User: How does this starting minibinder sit on its target, an SRPBCC family protein from Bifidobacterium mongoliense?

Target: MHTPDVCRAPPVVDIKSPGTRDDRIKAMATHNDFSNGLPVDVPAATAWAALEHMEHWPPNLATVRSVEADADAANFSRSSAVSPTNSVVLKTGHRYLVRTSEGPVMHCRIAEVDTGTGLVHIEARLGPLRSCLLCSVEPTGPCACVLRRRQTYPGMIGRLFTLCFGRREGNETTAYLRAWADYARDLADRR

Starting design: SIMEEKKEILDRLFEALKPAVTEEEKKVAREILDEMLSLEKDTLQEFLDFIEENPDFYAKNNKP

Predicted complex (target, then binder):
């Protein structure tokens, strides 16, 4: 039933002579990749800890009401009914929800976590829309790193979505990076 | 026919998504919708239902 695309971003750079409107429009329609990076003056470990607690980001995200553990996924652990933690767990196989401010809920699953390279791969679903999200922390000094976020929308539904809403999705990528950075700075200040 | 049912769904998708695209982008949107004829009718219906159930999410958040 599902033929989920592998989370691989195609090369984005295609330097060509833009001579026609049709070429530019087709390029926009085939781009379903939203990627950005943000340098931050915090240690990489602190930025990673901020990623591990993304449920704290929403106060700085206008389009997100909450980020919380998927209550149905908690039924697979031995956590008791008296332990009502809704904290996100950044471990392979764990699920969480992003509740948008306008109502739809994004269902996310941690597909892979590599703390050694500072990389996490998340698969997400917003109704019929599938997305792949890669987040990374690249150290650039003992108190400096670059946060990276890359979101892709595979398939024909993804192409149509990015055509219609790609400007919004580019802004959202930047907003998520800023919220991540803000929380990382909060954590660094508490140390 | 199934083909006619798919085309109707795709026409409704186009109408629902029109406010999110410029006039130049409408041609590209039709090209993508024509390719989506290869998808199963149930998949197309699910996408249409999602867009129609969430009109404020997409229209409001994509305006300048």
């Amino acid at each position: 039933m599902h033929t989920p695309d592998v989370c691989r971003a195609p090369p984005v750079v295609d330097i060509k002579s833009p001579g026609t409107r049709d070429d530019r429009i087709k390029a926009m329609a085939t781009h379903n990749d939203f990627s950005n990076g943000l340098p931050v003056d915090v240690p990489a470990a602190t930025a990673w800890a901020a990623l591990e607690h993304m449920e704290h980001w929403p106060p700085n995200l206008a389009t997100v009401r909450s980020v919380e553990a998927d209550a149905d996924a908690a039924n697979f652990s031995r956590s008791s009914a008296v332990s009502p933690t809704n904290s996100v767990v950044l471990k392979t196989g764990h699920r969480y929800l992003v509740r948008t401010s306008e109502g739809p809920v994004m269902h996310c699953r941690i597909a892979e976590v590599d703390t050694g390279t500072g990389l996490v791969h998340i698969e997400a679903r917003l109704g019929p829309l599938r997305s792949c999200l890669l987040c990374s922390v690249e150290p650039t000094g003992p108190c400096a790193c670059v946060l990276r976020r890359r979101q892709t929308y595979p398939g024909m539904i993804g192409r149509l979505f990015t055509l219609c809403f790609g400007r919004r999705e580019g802004n959202e990528t930047t907003a998520y990076l800023r919220a991540w950075a803000d929380y990382a700075r909060d954590l660094a200040d508490r140390r | 026919s199934i083909m006619e049912e798919k085309k109707e769904i795709l026409d409704r998708l186009f109408e629902a998504l029109k406010p999110a695209v410029t006039e130049e982008e409408k041609k590209v949107a039709r090209e993508i919708l024509d390719e989506m004829l290869s998808l199963e009718k149930d998949t197309l219906q699910e996408f249409l239902d999602f867009i129609e159930e969430n009109p404020d999410f997409y229209a409001k958040n994509n305006k300048p």

Advisor: Its three helices cover a largely hydrophobic patch. In helix 1, Leu17 rests against target Leu160, Cys164 and Phe165. Helix 2 lies along target Met156, Leu160 and Leu163, with salt bridges at its edges. Helix 3 reaches the target loops bearing Pro104 and Pro128. All structures and binding changes discussed here are computed predictions, unconfirmed by measurement.

User: True or false: editing binder lysine 27 to arginine, aspartate 56 to threonine and phenylalanine 57 to methionine would favor binding.

Advisor: False; predicted binding is about the same. Arg27 lacks the lysine's salt bridge to target Asp22, and Thr56 only grazes target Glu102. Met57 brushes target Glu102, Pro104, Leu126 and Arg168, where the aromatic ring sits snugly, and binder Phe50 and Asn54 leave Pro104. The contacts don't explain why these losses cost so little. The start remains the running best.

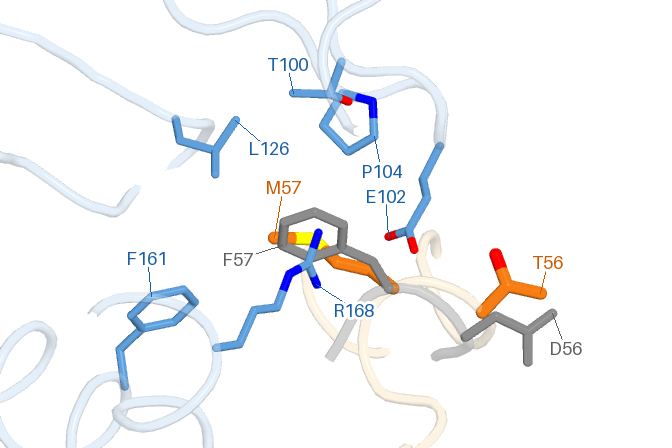
Phenylalanine 57 to methionine and aspartate 56 to threonine near target Glu102, Pro104 and Arg168, with old side chains gray, new ones orange and target residues blue. Dashes in these pictures mark polar contacts in a single prediction; the text counts only contacts that most of the models share.

User: Is the design with glutamate 24 to leucine, phenylalanine 57 to isoleucine and asparagine 62 to isoleucine a stronger binder?

Advisor: No, it is predicted to be far weaker. The binder shifts, and position 24 skims target Leu163 and Cys164 instead of Arg21 and Ile25. Ile57 moves onto target Phe161 and Phe165. Ile62, whose side chain cannot hydrogen bond, loses the asparagine's link to the target Cys164 backbone and its contact with Phe165. No single edit can be blamed, and none is kept.

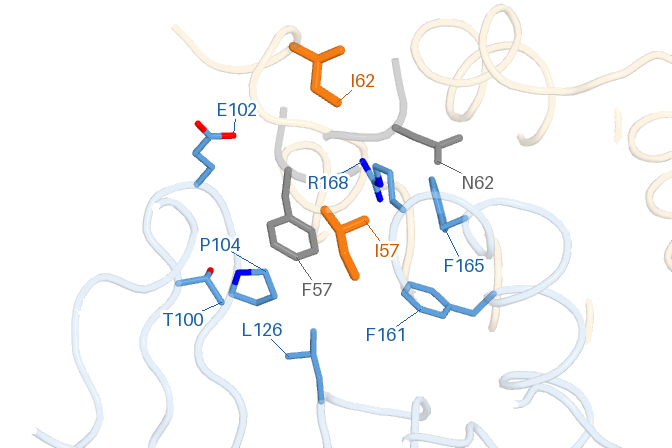
Phenylalanine 57 and asparagine 62, each to isoleucine, near target Pro104, Phe161 and Phe165.

User: Is leucine 39 to methionine expected to keep, gain or lose binding?

Advisor: Likely to keep it. In the loop after helix 2, leucine touches target Met156, while methionine also reaches Ile157. Binder Lys60 meets target Glu102 as well. Either hydrophobic side chain seems adequate, and the running best keeps leucine.

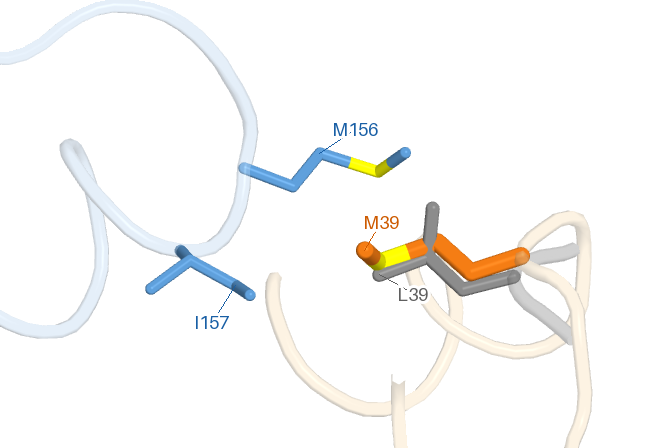
Leucine 39 to methionine beside target Met156 and Ile157.

User: Does alanine 29 to histidine leave affinity intact?

Advisor: No, predicted affinity drops sharply. Ala29, in helix 2, lightly touches target Leu160 and Leu163. With histidine, the binder cannot be placed reliably, so there are no new contacts to read. A polar ring may be a poor match for those leucines. Alanine stays.

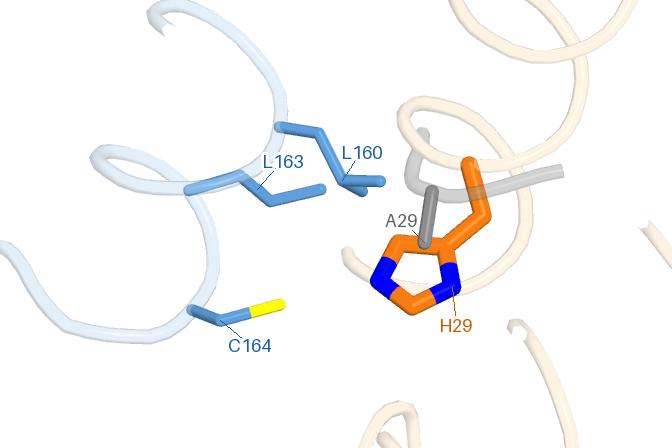
Alanine 29 to histidine, with target Leu160, Leu163 and Cys164.

User: In which direction do leucine 33 to valine, phenylalanine 50 to tyrosine and asparagine 62 to valine push binding?

Advisor: Steeply downward, in the prediction. In the running best, Leu33 meets target Leu160, Phe50 lies on target Pro104 and Leu126 through Pro128, and Asn62 bonds to the target backbone. The edits shorten the first, add a hydroxyl to the second and remove the third's amide. Any of these could matter, but no dependable bound arrangement emerges, and all are dropped.

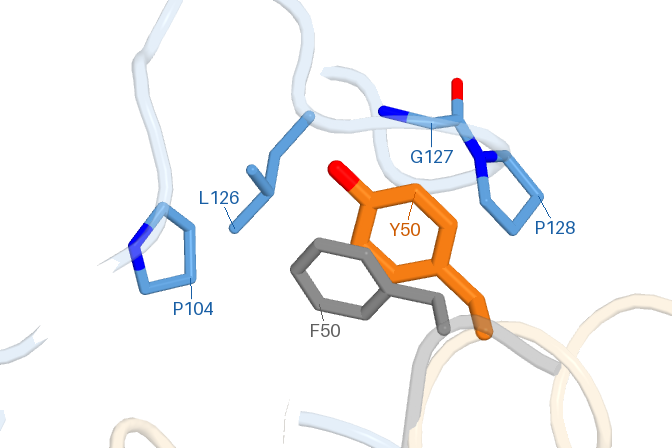
Phenylalanine 50 to tyrosine, with target Pro104, Leu126, Gly127 and Pro128.

User: True or false: relative to the running best, leucine 17 to alanine would favor binding.

Advisor: False; it is predicted to disfavor binding. Leucine spans target Leu160, Cys164 and Phe165, whereas alanine just reaches Cys164. Binder Ala20 also loses target Phe165, and binder Phe47 loses target Leu160. A methyl group probably leaves this hydrophobic spot underfilled, so leucine stays.

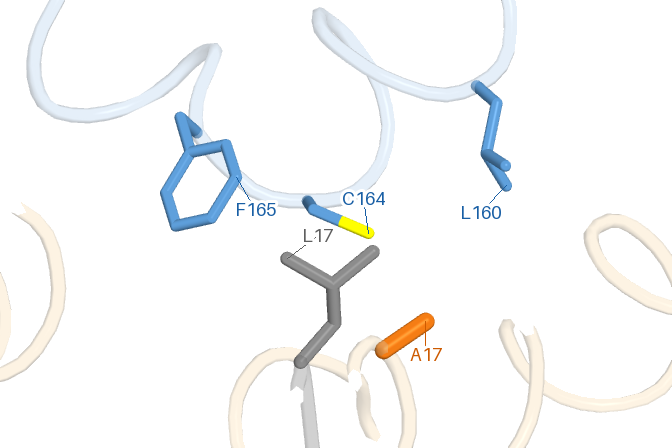
Leucine 17 to alanine, facing target Leu160, Cys164 and Phe165.

User: Does aspartate 56 to glutamate make a stronger binder?

Advisor: No, it is expected to bind about as well. Asp56, in helix 3, has no lasting target contact. The longer glutamate brings its negative charge near target Glu102, but any repulsion appears minor. The edit is not kept.

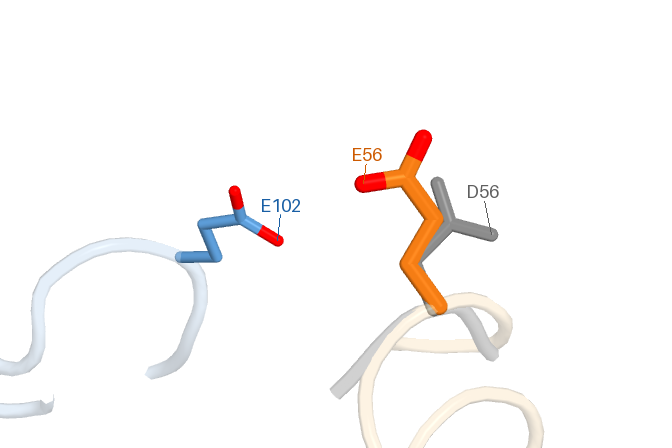
Aspartate 56 to glutamate, with target Glu102.

User: Would alanine 29 to tyrosine, glutamate 35 to aspartate and glutamate 46 to aspartate keep, gain or lose binding?

Advisor: This design is predicted to lose binding. Tyr29 presses against target Leu160 and Leu163 more fully than alanine, but binder Leu33 comes off Leu160 and binder Ala20 off target Phe165. Asp35 retains the salt bridge to target Arg159 and touches Met156, while the shorter Asp46 nearly loses target Pro128. The tyrosine may wedge its neighbors away, though its effect isn't isolated. The running best is unchanged.

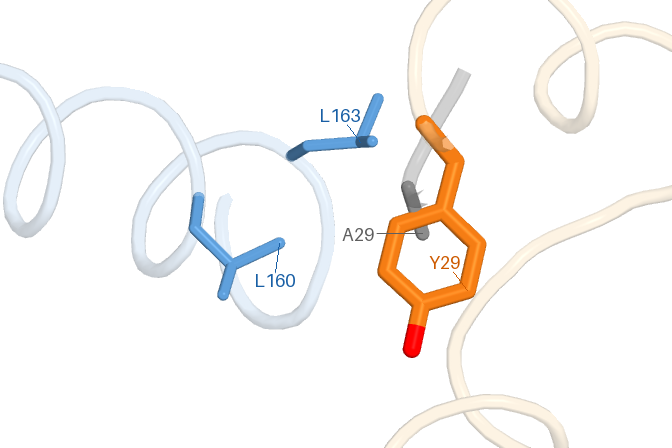
Alanine 29 to tyrosine beside target Leu160 and Leu163.

User: Do leucine 17 to phenylalanine, lysine 27 to phenylalanine and asparagine 62 to aspartate leave affinity intact?

Advisor: Yes, modelled affinity is intact. Phe17 covers the same target residues as leucine, consistent with a need for hydrophobic bulk. Phe27 trades the salt bridge to target Asp22 for contact with target Ile25, and Asp62 disengages. Binder Glu24 gains a salt bridge to target Arg24, while binder Ala20 leaves target Cys164. Gains and losses may cancel, and the start is still the running best.

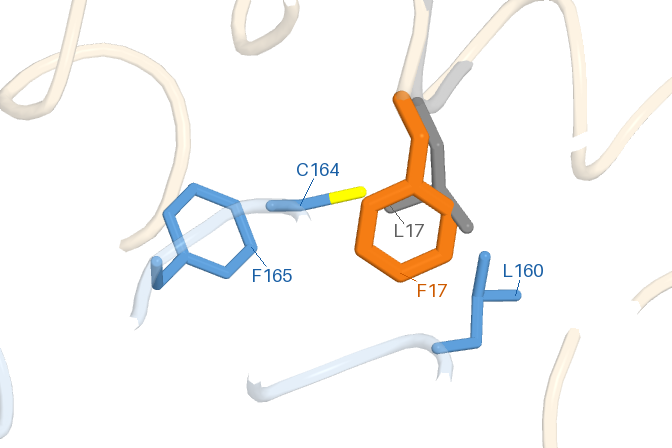
Leucine 17 to phenylalanine, facing target Leu160, Cys164 and Phe165.

User: Which way does phenylalanine 50 to isoleucine push binding?

Advisor: Upward, by prediction. The ring spreads over target Pro104, Leu126, Gly127 and Pro128, while isoleucine holds only Leu126. Along helix 3, however, Thr43 now meets target Pro128 and Glu46 meets target Gly127, although Phe47 loses target Leu160. The smaller hydrophobic side chain may let the helix settle against that loop. This design becomes the running best.

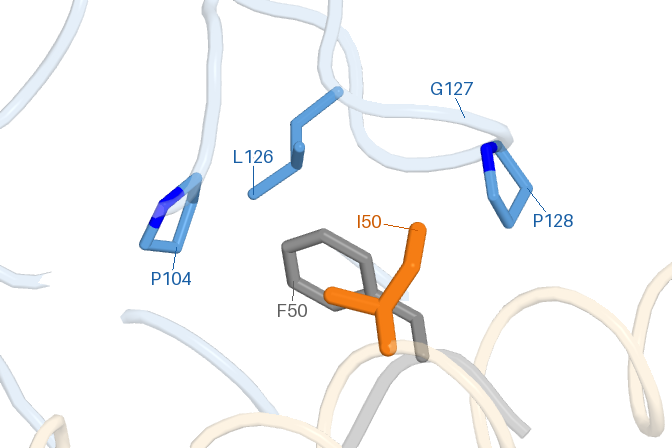
Phenylalanine 50 to isoleucine, with target Pro104, Leu126, Gly127 and Pro128.

User: True or false: with Ile50 in place, asparagine 54 to tyrosine would favor binding.

Advisor: False; computed binding is essentially unaffected. Asn54, in helix 3, already rests on target Pro104, and tyrosine extends that contact to Gly103. Covering more of this loop seems to add little, so asparagine stays.

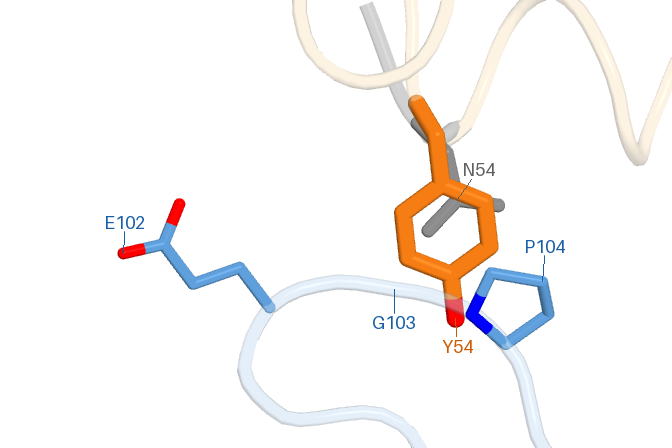
Asparagine 54 to tyrosine near target Glu102, Gly103 and Pro104.

User: Is the glutamate 35 to lysine design a stronger binder?

Advisor: No, it is predicted to bind about as well. In the running best, Glu35 on helix 2 touches target Met156 and pairs with Arg159. Lysine gives up both contacts and puts a positive charge near the arginine. Perhaps water screens these charges, making the pair worth little. The edit is not carried forward.

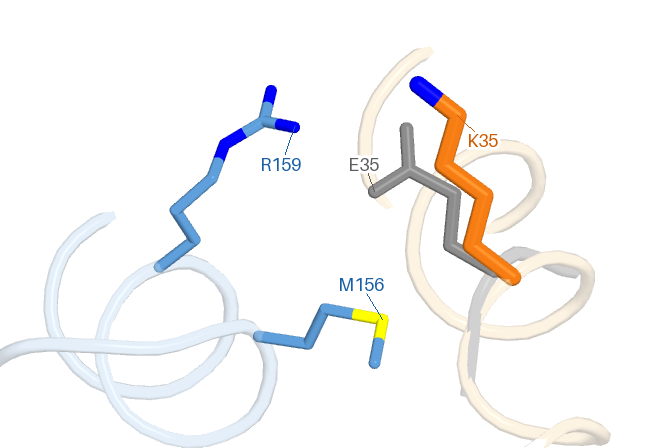
Glutamate 35 to lysine near target Met156 and Arg159.

User: On this running best, is aspartate 56 to glutamate expected to keep, gain or lose binding?

Advisor: Likely to keep it. This time the aspartate lies near target Glu102 and the glutamate has no stable contact, reversing the earlier picture. That again suggests this proximity matters little. Aspartate remains.

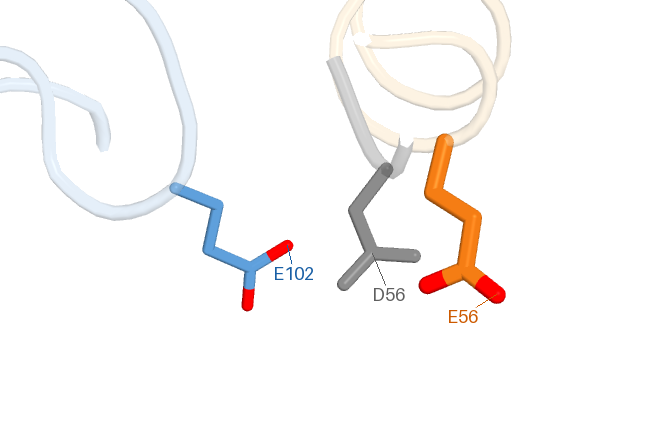
Aspartate 56 to glutamate, shown with target Glu102.

User: Do valine 21 to threonine, glutamate 25 to aspartate and isoleucine 32 to threonine leave affinity intact?

Advisor: No, predicted affinity drops. Position 21, in the loop after helix 1, loosens its hold on target Cys164, as position 25 does on target Leu163. Thr32 keeps target Leu160 but loses Arg159. Binder Phe57 gains a backbone hydrogen bond to target Arg168. Shorter or more polar side chains probably cover this greasy helix less well, though each edit's share is unknown. None is kept.

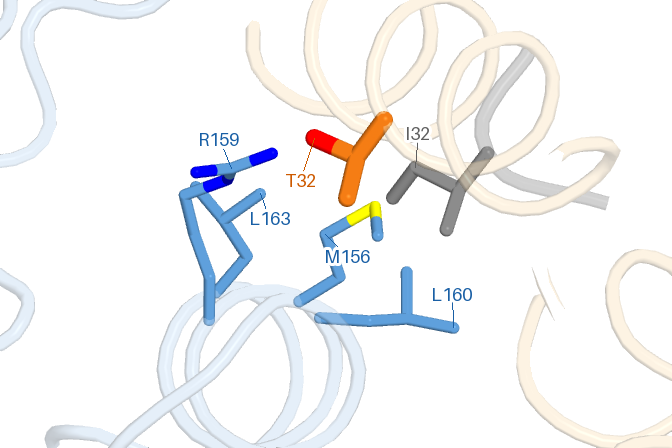
Isoleucine 32 to threonine, with target Met156, Arg159, Leu160 and Leu163.

User: In which direction do proline 55 to isoleucine, tyrosine 58 to phenylalanine and alanine 59 to lysine push binding?

Advisor: The predicted direction is upward. All three lie in helix 3. Ile55 rests on target Phe165 and Lys59 grazes it, where neither predecessor has a steady contact. Tyr58 in the running best touches only that residue, but Phe58 also reaches target Pro104, Phe161 and Arg168. Binder Asn62 now leans on Arg168 and hydrogen bonds to its backbone. Removing proline may relax the helix, and losing the hydroxyl may ease burial of the ring, but the credit belongs to the group. All three are kept.

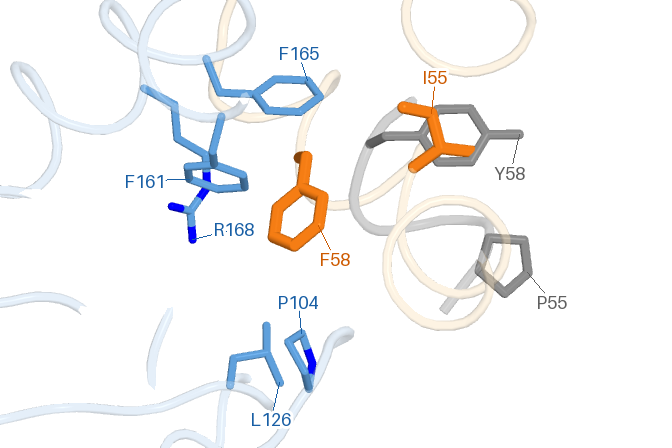
Tyrosine 58 to phenylalanine and proline 55 to isoleucine near target Pro104, Phe161, Phe165 and Arg168.

User: Which design is best overall?

Advisor: The one combining Ile50, Ile55, Phe58 and Lys59. It is predicted to bind far better than the start, with a confidently modelled interface.

Final design: SIMEEKKEILDRLFEALKPAVTEEEKKVAREILDEMLSLEKDTLQEFLDIIEENIDFFKKNNKP

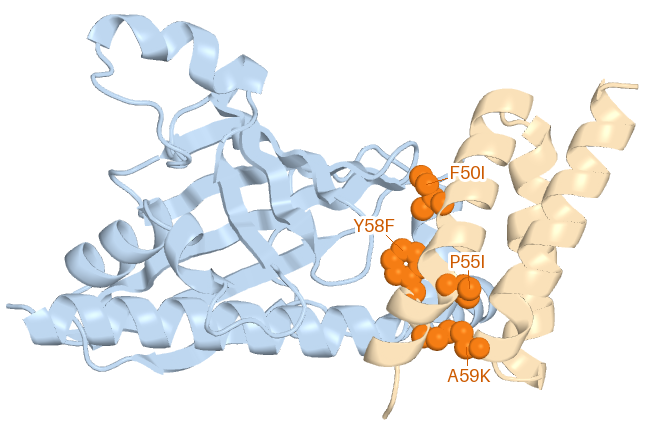
The whole final complex, with the target pale blue, the binder pale orange and side chains that differ from the start as orange spheres.

User: What does this target want from a binder?

Advisor: The predictions favor hydrophobic cover along the target helix from Met156 to Phe165. That means leucine or phenylalanine at binder position 17, leucine or methionine at 39, and nonpolar residues such as Val21, Ile32, Leu33 and Met36 between them. In helix 3, they favor isoleucine over phenylalanine at 50, against target Leu126, and Ile55 and Phe58 around target Phe165, introduced together with Lys59. Binder Asn62 adds hydrogen bonds to the target backbone, though one design holds level without its contacts.

The charged positions tried, 27, 35 and 56, appear tolerant. The predictions argue against alanine at 17 and histidine at 29. Less certainly, because those edits come in groups, they also disfavor tyrosine at 29 and shorter or more polar side chains at 21, 25 and 32.